Engineer: The target is the ribosomal silencing factor RsfS from a Lentisphaerota bacterium.

Target sequence: MRSIFTSTACIEREQEAIINTKERVNEVKVALEDKLAKDVTVWHVAEVSSVTDYYIVASGTSGPHLKALLTGLQQHMKAKGEVAARTSGMADSGWVIIDFVDVVVHIFAPEEREYYNIEDLWVGAKVAE

Starting minibinder: QSKIKLSELSPKLLKILKIMKKVIDGYNKGIINIDEEIFKRFIIFFFEEFGKQGISKEEVISLLKKL

This is the structural model for those sequences.
Amino acid sequence: MRSIFTSTACIEREQEAIINTKERVNEVKVALEDKLAKDVTVWHVAEVSSVTDYYIVASGTSGPHLKALLTGLQQHMKAKGEVAARTSGMADSGWVIIDFVDVVVHIFAPEEREYYNIEDLWVGAKVAE
Amino acid sequence: QSKIKLSELSPKLLKILKIMKKVIDGYNKGIINIDEEIFKRFIIFFFEEFGKQGISKEEVISLLKKL
């Protein structure tokens, strides 16, 4: 039972030092909102997909705004000990994807968000505001 | 082999197929400059949805050609 020094204390420190999935969702939302993202939506898909646990979708207004959202998100999450596994897309194309493994973030220009309409893939999984 | 027609898809699956086609077309035309590994995650999700209904990857590809 003296492994409690390494087991229980380490678990508590790891949970406090390591962002869990719901905390990661919250920190992503904070980072996006801090850079004035529009229409942030959250989708809990863990029960219906093996790809990820959450999707987060947000809009920016321009290519430079999408770059600011991407850069701001990456810097915020890095300060929390989180580095994206992959970042993809281009702000100039109107669609950027940031992959934190259990949370995948999509940032769109408004026209691209409406055109691709990927949120319709997860009907019924939207997290209430 | 069994050839599923577009008219046989539920409204939900037809919607998913249409979104899938838009994403694949944008990727293939270079309009969406998405990293291949991230694109694969989309593809996995799409095939999972059809697989729940017993629709094979080959059948999905055939359905995409019909759109």

All structures and outcomes here are model predictions, untested by experiment.

What happens with F45Q and F46W in the binder's second helix?

Analyst: Computed binding goes down, so the start remains the working design. Phe45 lies against the target's Ser49, Leu121 and Trp122, whereas Gln45 hydrogen bonds to its Tyr55. Trp46 keeps the contact with target Leu121. Lost packing or the bulkier tryptophan could be responsible.

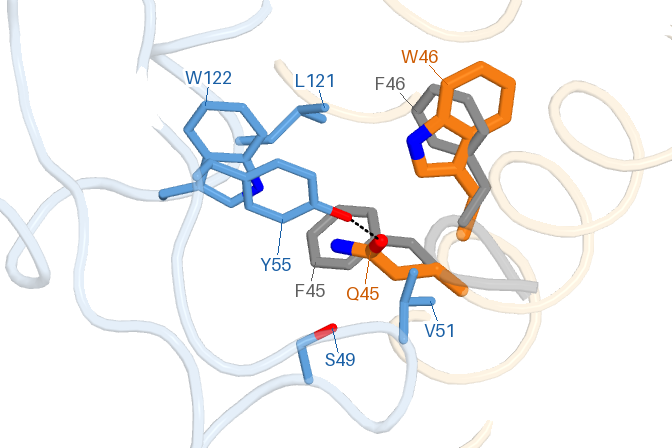
F45Q and F46W near target Tyr55, Leu121 and Trp122, with old side chains gray, new ones orange and target residues blue. Only one of the repeated predictions is pictured each time, with dashes for its possible hydrogen bonds; only those that persist from model to model count as bonds in the text.

Engineer: What about I34L, in the binder's loop?

Analyst: It ranks about the same and is not kept. Isoleucine touches the target's Trp95 and Ile97, while leucine, equally hydrophobic but branched differently, reaches only Ile97.

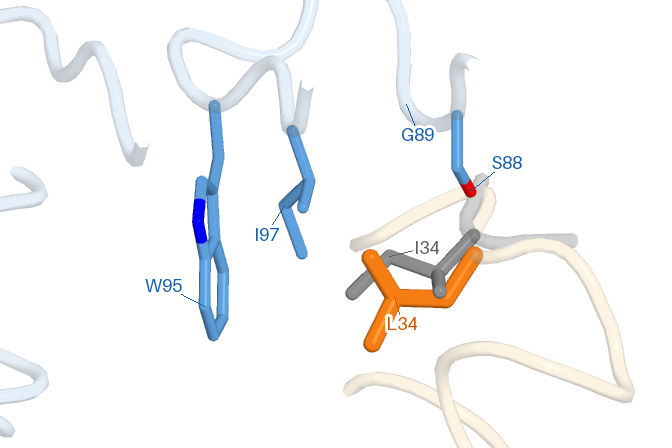
I34L beside target Trp95 and Ile97.

Engineer: And F42L with E48R, both in the second helix?

Analyst: That variant ranks far lower and is dropped. In the working design, Phe42 meets the target's Trp95, His106 and Ile118, and Glu48 hydrogen bonds to its Ser49 and Ser50. The variant cannot be placed reliably on the target, so there are no new contacts to interpret.

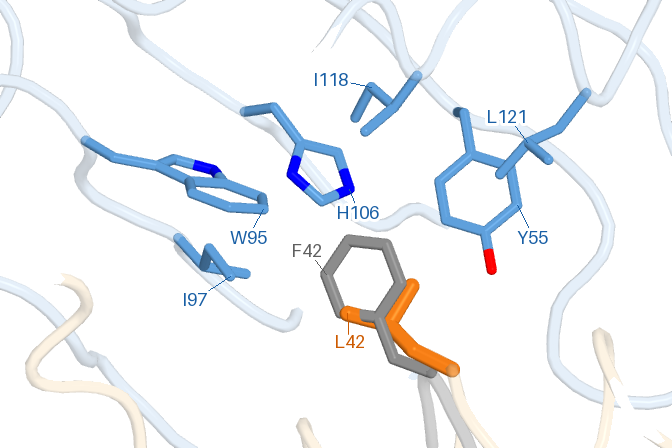
F42L with target Trp95, His106 and Ile118.

Engineer: How does I44V fare, on the same helix?

Analyst: It is predicted to be harmless, with no gain, so Ile44 stays. Both side chains rest on target Val51, which suggests that the smaller hydrophobic group is enough there.

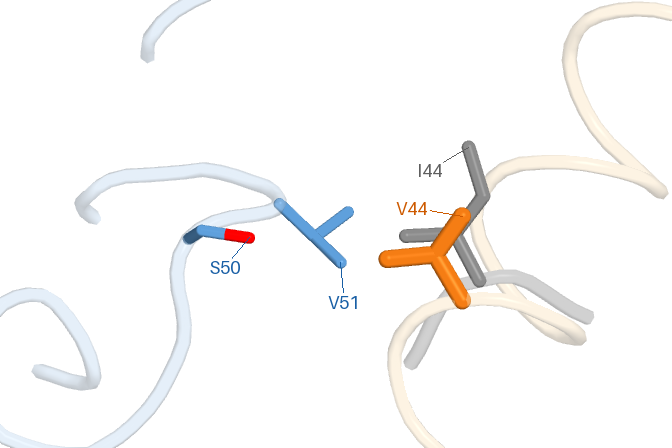
I44V next to target Ser50 and Val51.

Engineer: What do I34F in the loop and I38T in the second helix do together?

Analyst: Predicted binding is stronger, and both swaps enter the working design. Phe34 keeps the target's Trp95 and Ile97 and adds its Gly89. Thr38 holds on to target Ser88 and Ile97 but gives up Arg86. The broad ring may cover this patch better, perhaps helped by a smaller neighbor, though neither swap can be credited alone.

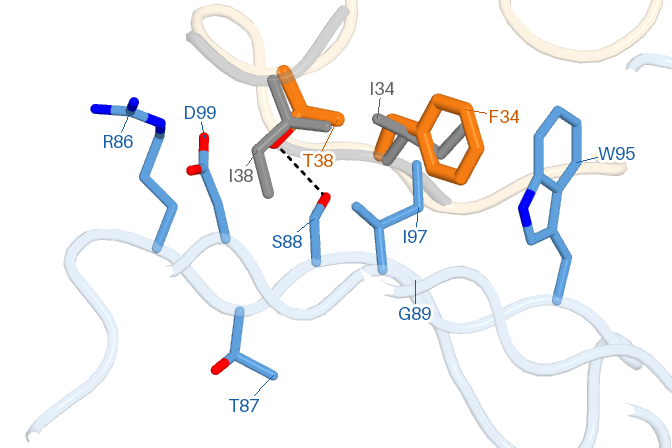
I34F and I38T among target Arg86, Ser88, Gly89, Trp95 and Ile97.

Engineer: What does F42R do from there?

Analyst: The calculation disfavors it, and Phe42 stays. The ring contacts target Trp95, Ile97 and His106, while arginine retains only Ile97. The binder's Arg41 also loses its salt bridge to target Asp99 and its hydrogen bond to the Val51 backbone. A charge probably suits this largely hydrophobic site poorly.

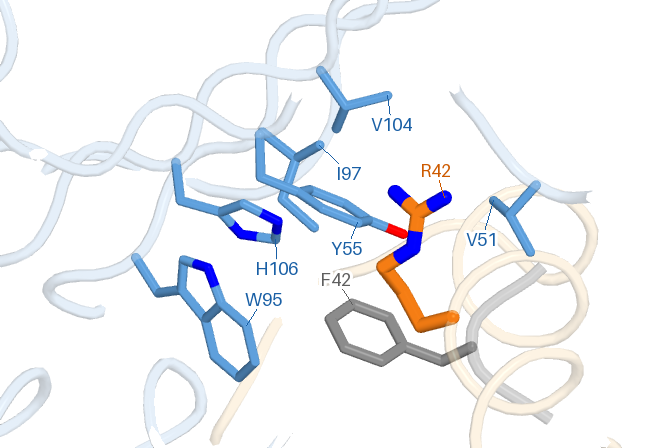
F42R facing target Trp95, Ile97 and His106.

Engineer: How about N33D in the loop, together with E48R?

Analyst: Computed binding hardly moves, and neither is adopted. Like asparagine, Asp33 lies against target Met90 and makes a backbone-to-backbone hydrogen bond with Gly89. Arg48 hydrogen bonds to target Ser50 as glutamate does, plausibly because serine can partner either charge.

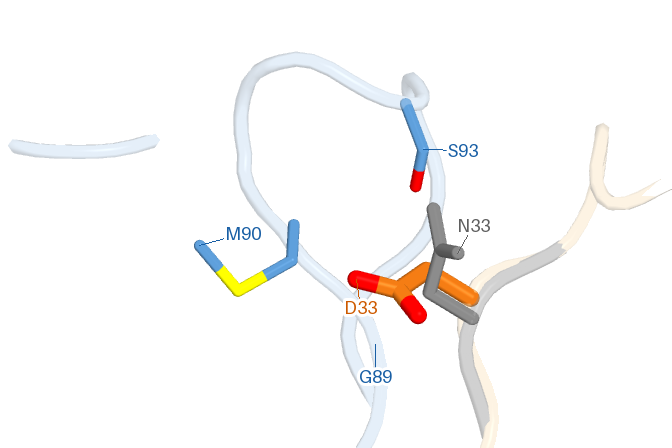
N33D near target Gly89, Met90 and Ser93.

Engineer: And E48M alone?

Analyst: The rank is essentially unchanged, so Glu48 remains. Methionine only grazes target Ser50 and loses the hydrogen bond, which suggests that this bond contributes little.

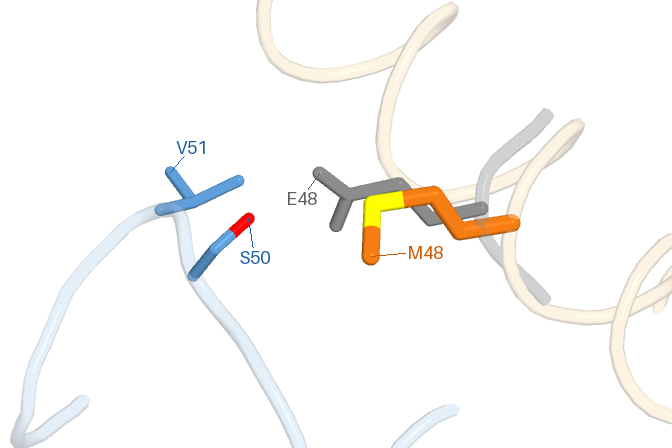
E48M beside target Ser50 and Val51.

Engineer: What happens with F45P, within the second helix?

Analyst: Computed binding goes up, and Pro45 joins the working design. The ring's contacts with target Ser49, Leu121 and Trp122 give way to one with Val51. Elsewhere, binder Glu49 reaches target Leu121 and binder Val23 reaches target Tyr116, although some other contacts lapse. Proline usually strains a helix, but here it may let the binder settle differently.

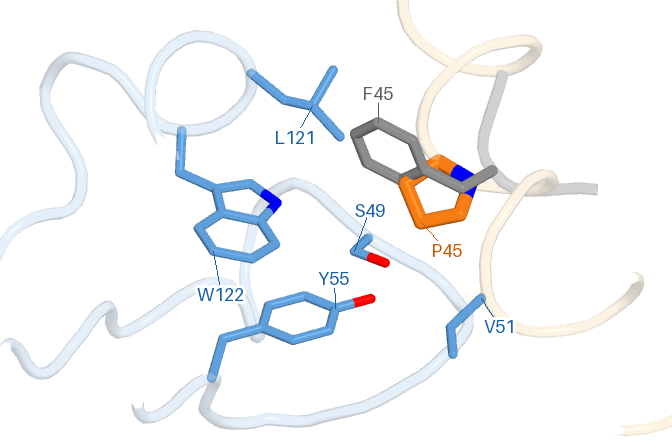
F45P with target Ser49, Val51, Leu121 and Trp122.

Engineer: What about K22E in the first helix, with I31N in the loop?

Analyst: The pair ranks lower and is set aside. Lys22 lies along the target's Tyr115 and Tyr116 and hydrogen bonds to the Tyr115 backbone. Glu22 still touches and bonds to Tyr115, but loses that backbone bond and Tyr116. Asn31 also loses a faint touch on target Tyr116. Glutamate cannot donate to a backbone carbonyl as lysine can, which may contribute.

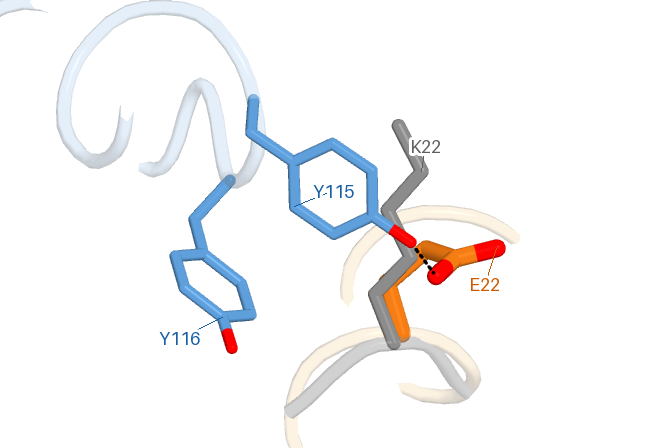
K22E alongside target Tyr115 and Tyr116.

Engineer: How does F42L do as a single swap?

Analyst: It is predicted to be helpful and is carried forward. Phe42 at this stage touches target Trp95, His106 and Ile118, while Leu42 touches only Trp95. Binder Ile19 gains target Asn117, but the contacts do not clearly explain the improvement. The same swap ranks far lower with E48R in the starting design, so its surroundings seem to matter.

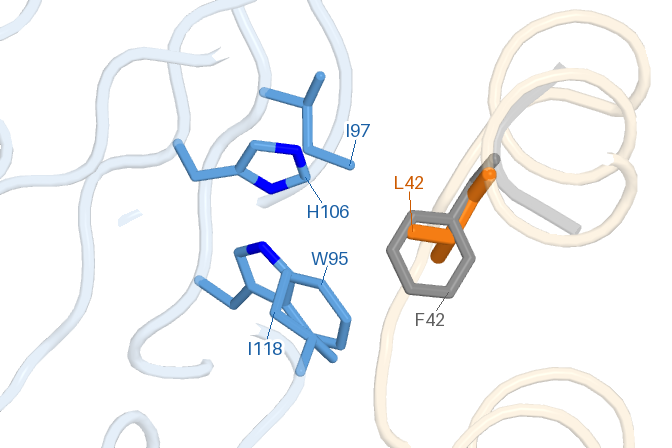
F42L near target Trp95, Ile97, His106 and Ile118.

Engineer: And V23M in the first helix, combined with P45Y?

Analyst: Predicted binding is much weaker, so Val23 and Pro45 stay. Met23 keeps target Trp95 and adds Tyr116. Tyr45 trades target Val51 for Ser49, Leu121 and Trp122, with a hydrogen bond to the Leu121 backbone. However, binder Ile19 loses target Asn117 and Ile118, and binder Glu49 loses Leu121. A large ring may undo the fit that proline allows, though Met23 could share the blame.

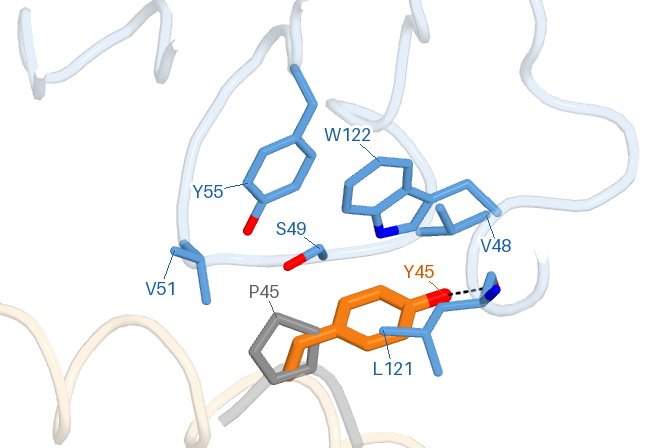
P45Y among target Ser49, Val51, Leu121 and Trp122.

Engineer: What does F34H do in the loop?

Analyst: It is predicted to be harmful, and Phe34 is retained. Phenylalanine covers target Ser88, Gly89, Trp95 and Ile97. Histidine keeps most of that packing and adds hydrogen bonds to Ser88 and the Gly89 backbone, while binder Arg41 loses its bond to the backbone of target Val101. The new bonds probably fail to repay the cost of burying a more polar ring.

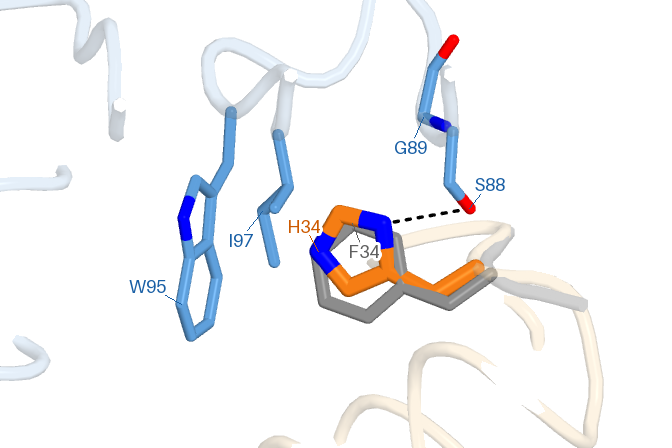
F34H against target Ser88, Gly89, Trp95 and Ile97.

Engineer: And N33Y, next door?

Analyst: The calculation has no real preference, so Asn33 stays. Tyrosine preserves the backbone bond to target Gly89 and the contact with Met90. It also reaches target Ser93, to no evident benefit.

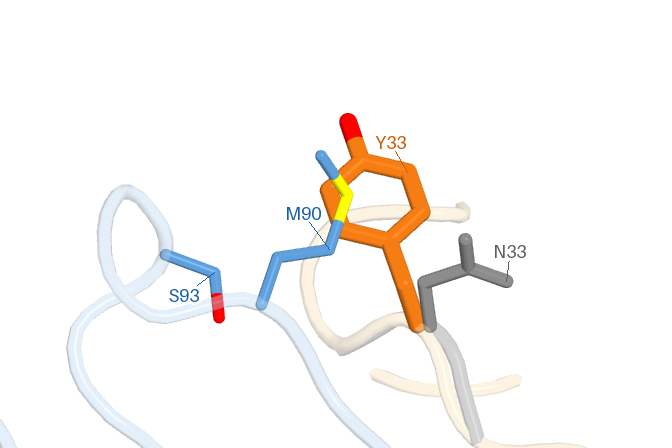
N33Y beside target Met90 and Ser93.

Engineer: What about K15R in the first helix, with I31T?

Analyst: Predicted binding stays level, and neither is kept. Arg15 preserves the positive charge and the salt bridge to target Asp120, though not lysine's packing against it. Thr31, like isoleucine, only brushes target Ser93 and Tyr116.

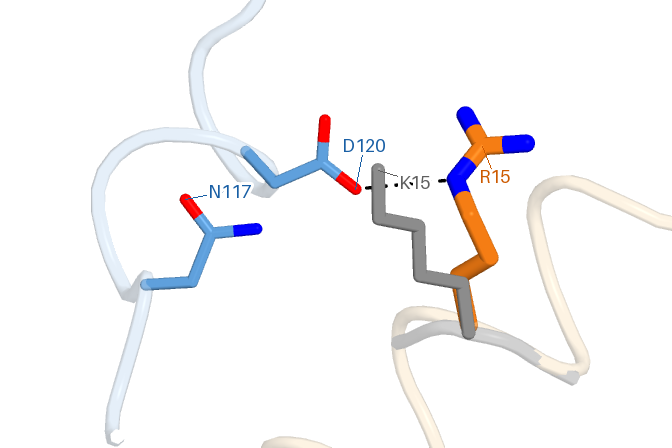
K15R near target Asn117 and Asp120.

Engineer: How does I16V fare, also in the first helix?

Analyst: It ranks alongside the working design, which keeps Ile16. Valine is one carbon smaller but still supplies a hydrophobic contact to target Leu121.

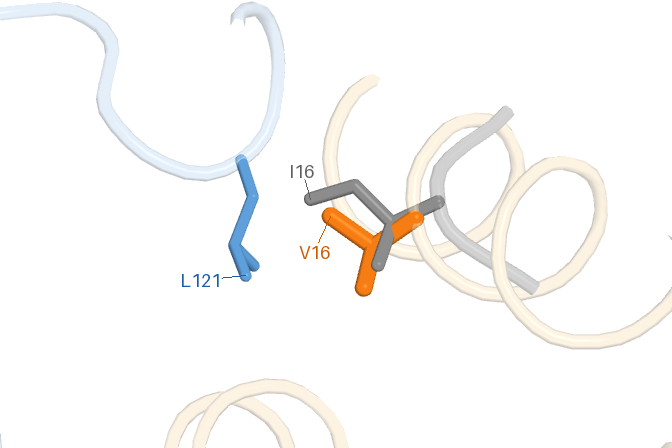
I16V next to target Leu121.

Engineer: What happens with N33Q and F34Y together?

Analyst: This variant is disfavored and dropped. Gln33 loses the backbone bond to target Gly89 and only skims Met90. Tyr34 keeps target Ser88, Trp95 and Ile97 but loses Gly89. The loop appears to loosen, perhaps to accommodate the added hydroxyl, though the two swaps cannot be separated.

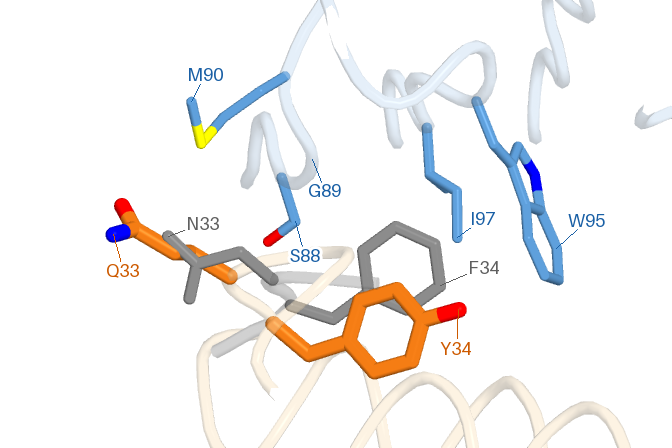
F34Y and N33Q with target Ser88, Gly89, Met90, Trp95 and Ile97.

Engineer: And I32F with N33V, in the same loop?

Analyst: Computed binding is about the same, so the working design stands. Phe32 sits against target Trp95 and Tyr116 just as isoleucine does. Val33 loses target Met90 but keeps the Gly89 bond, which suggests that the backbone matters more here than the side chain.

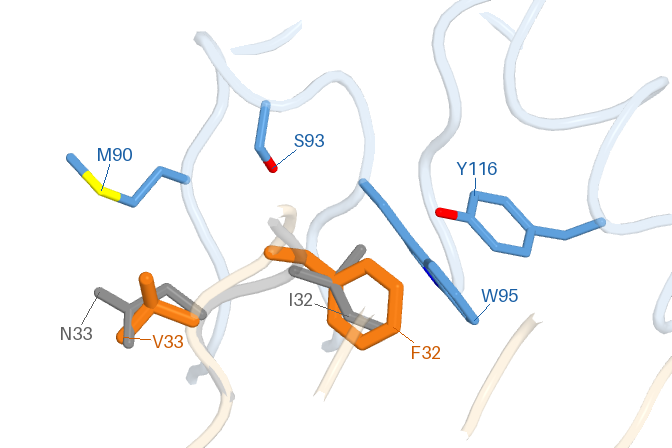
I32F and N33V near target Met90, Trp95 and Tyr116.

Engineer: Which design is best overall?

Analyst: The one carrying I34F, I38T, F42L and F45P. It ranks far higher than the start, and its interface is predicted with confidence.

Final sequence: QSKIKLSELSPKLLKILKIMKKVIDGYNKGIINFDEETFKRLIIPFFEEFGKQGISKEEVISLLKKL

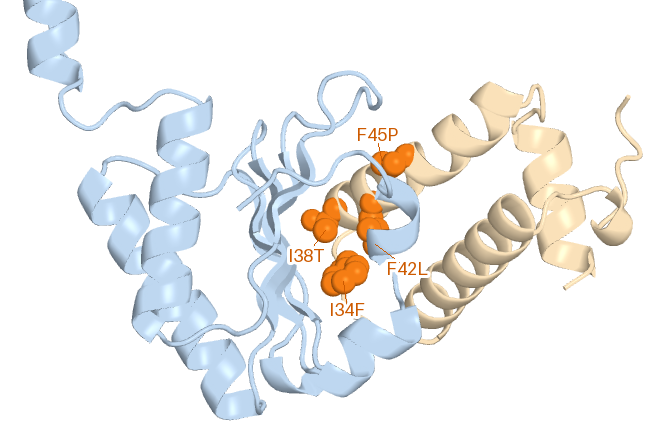
The final complex, with the target pale blue, the binder pale orange and the side chains that differ from the start as orange spheres.

Engineer: What does this target want from a binder?

Analyst: The predictions favor hydrophobic cover for the target's Trp95, supplied by binder Val23, Ile32, Phe34 and Leu42. Phe34 and the small Thr38, favored as a pair, also cover target Ser88 and Ile97. In the second helix they favor compact side chains, with proline at 45 against target Val51 and, in that setting, leucine at 42.

Around this core, binder Lys15 and Arg41 pair with target Asp120 and Asp99, binder Lys22 bonds to the backbone of target Tyr115, and the backbone of binder residue 33 bonds to target Gly89. Binder Ile16, Ile19 and Phe46 add packing around target Ile118 and Leu121. These contacts seem worth preserving, although their individual contributions are not isolated. Binder positions 15, 16, 32 and 44 accept similar chemistry, while 33 and 48 can take quite different side chains.

The calculation disfavors arginine at binder position 42 and histidine at 34. On the less certain evidence of paired swaps, it also disfavors glutamate at 22, tyrosine at 34, and glutamine or tyrosine at 45. Several of those variants gain a hydrogen bond and still rank lower, so the predictions appear to favor a well-fitted nonpolar surface over added polar contacts.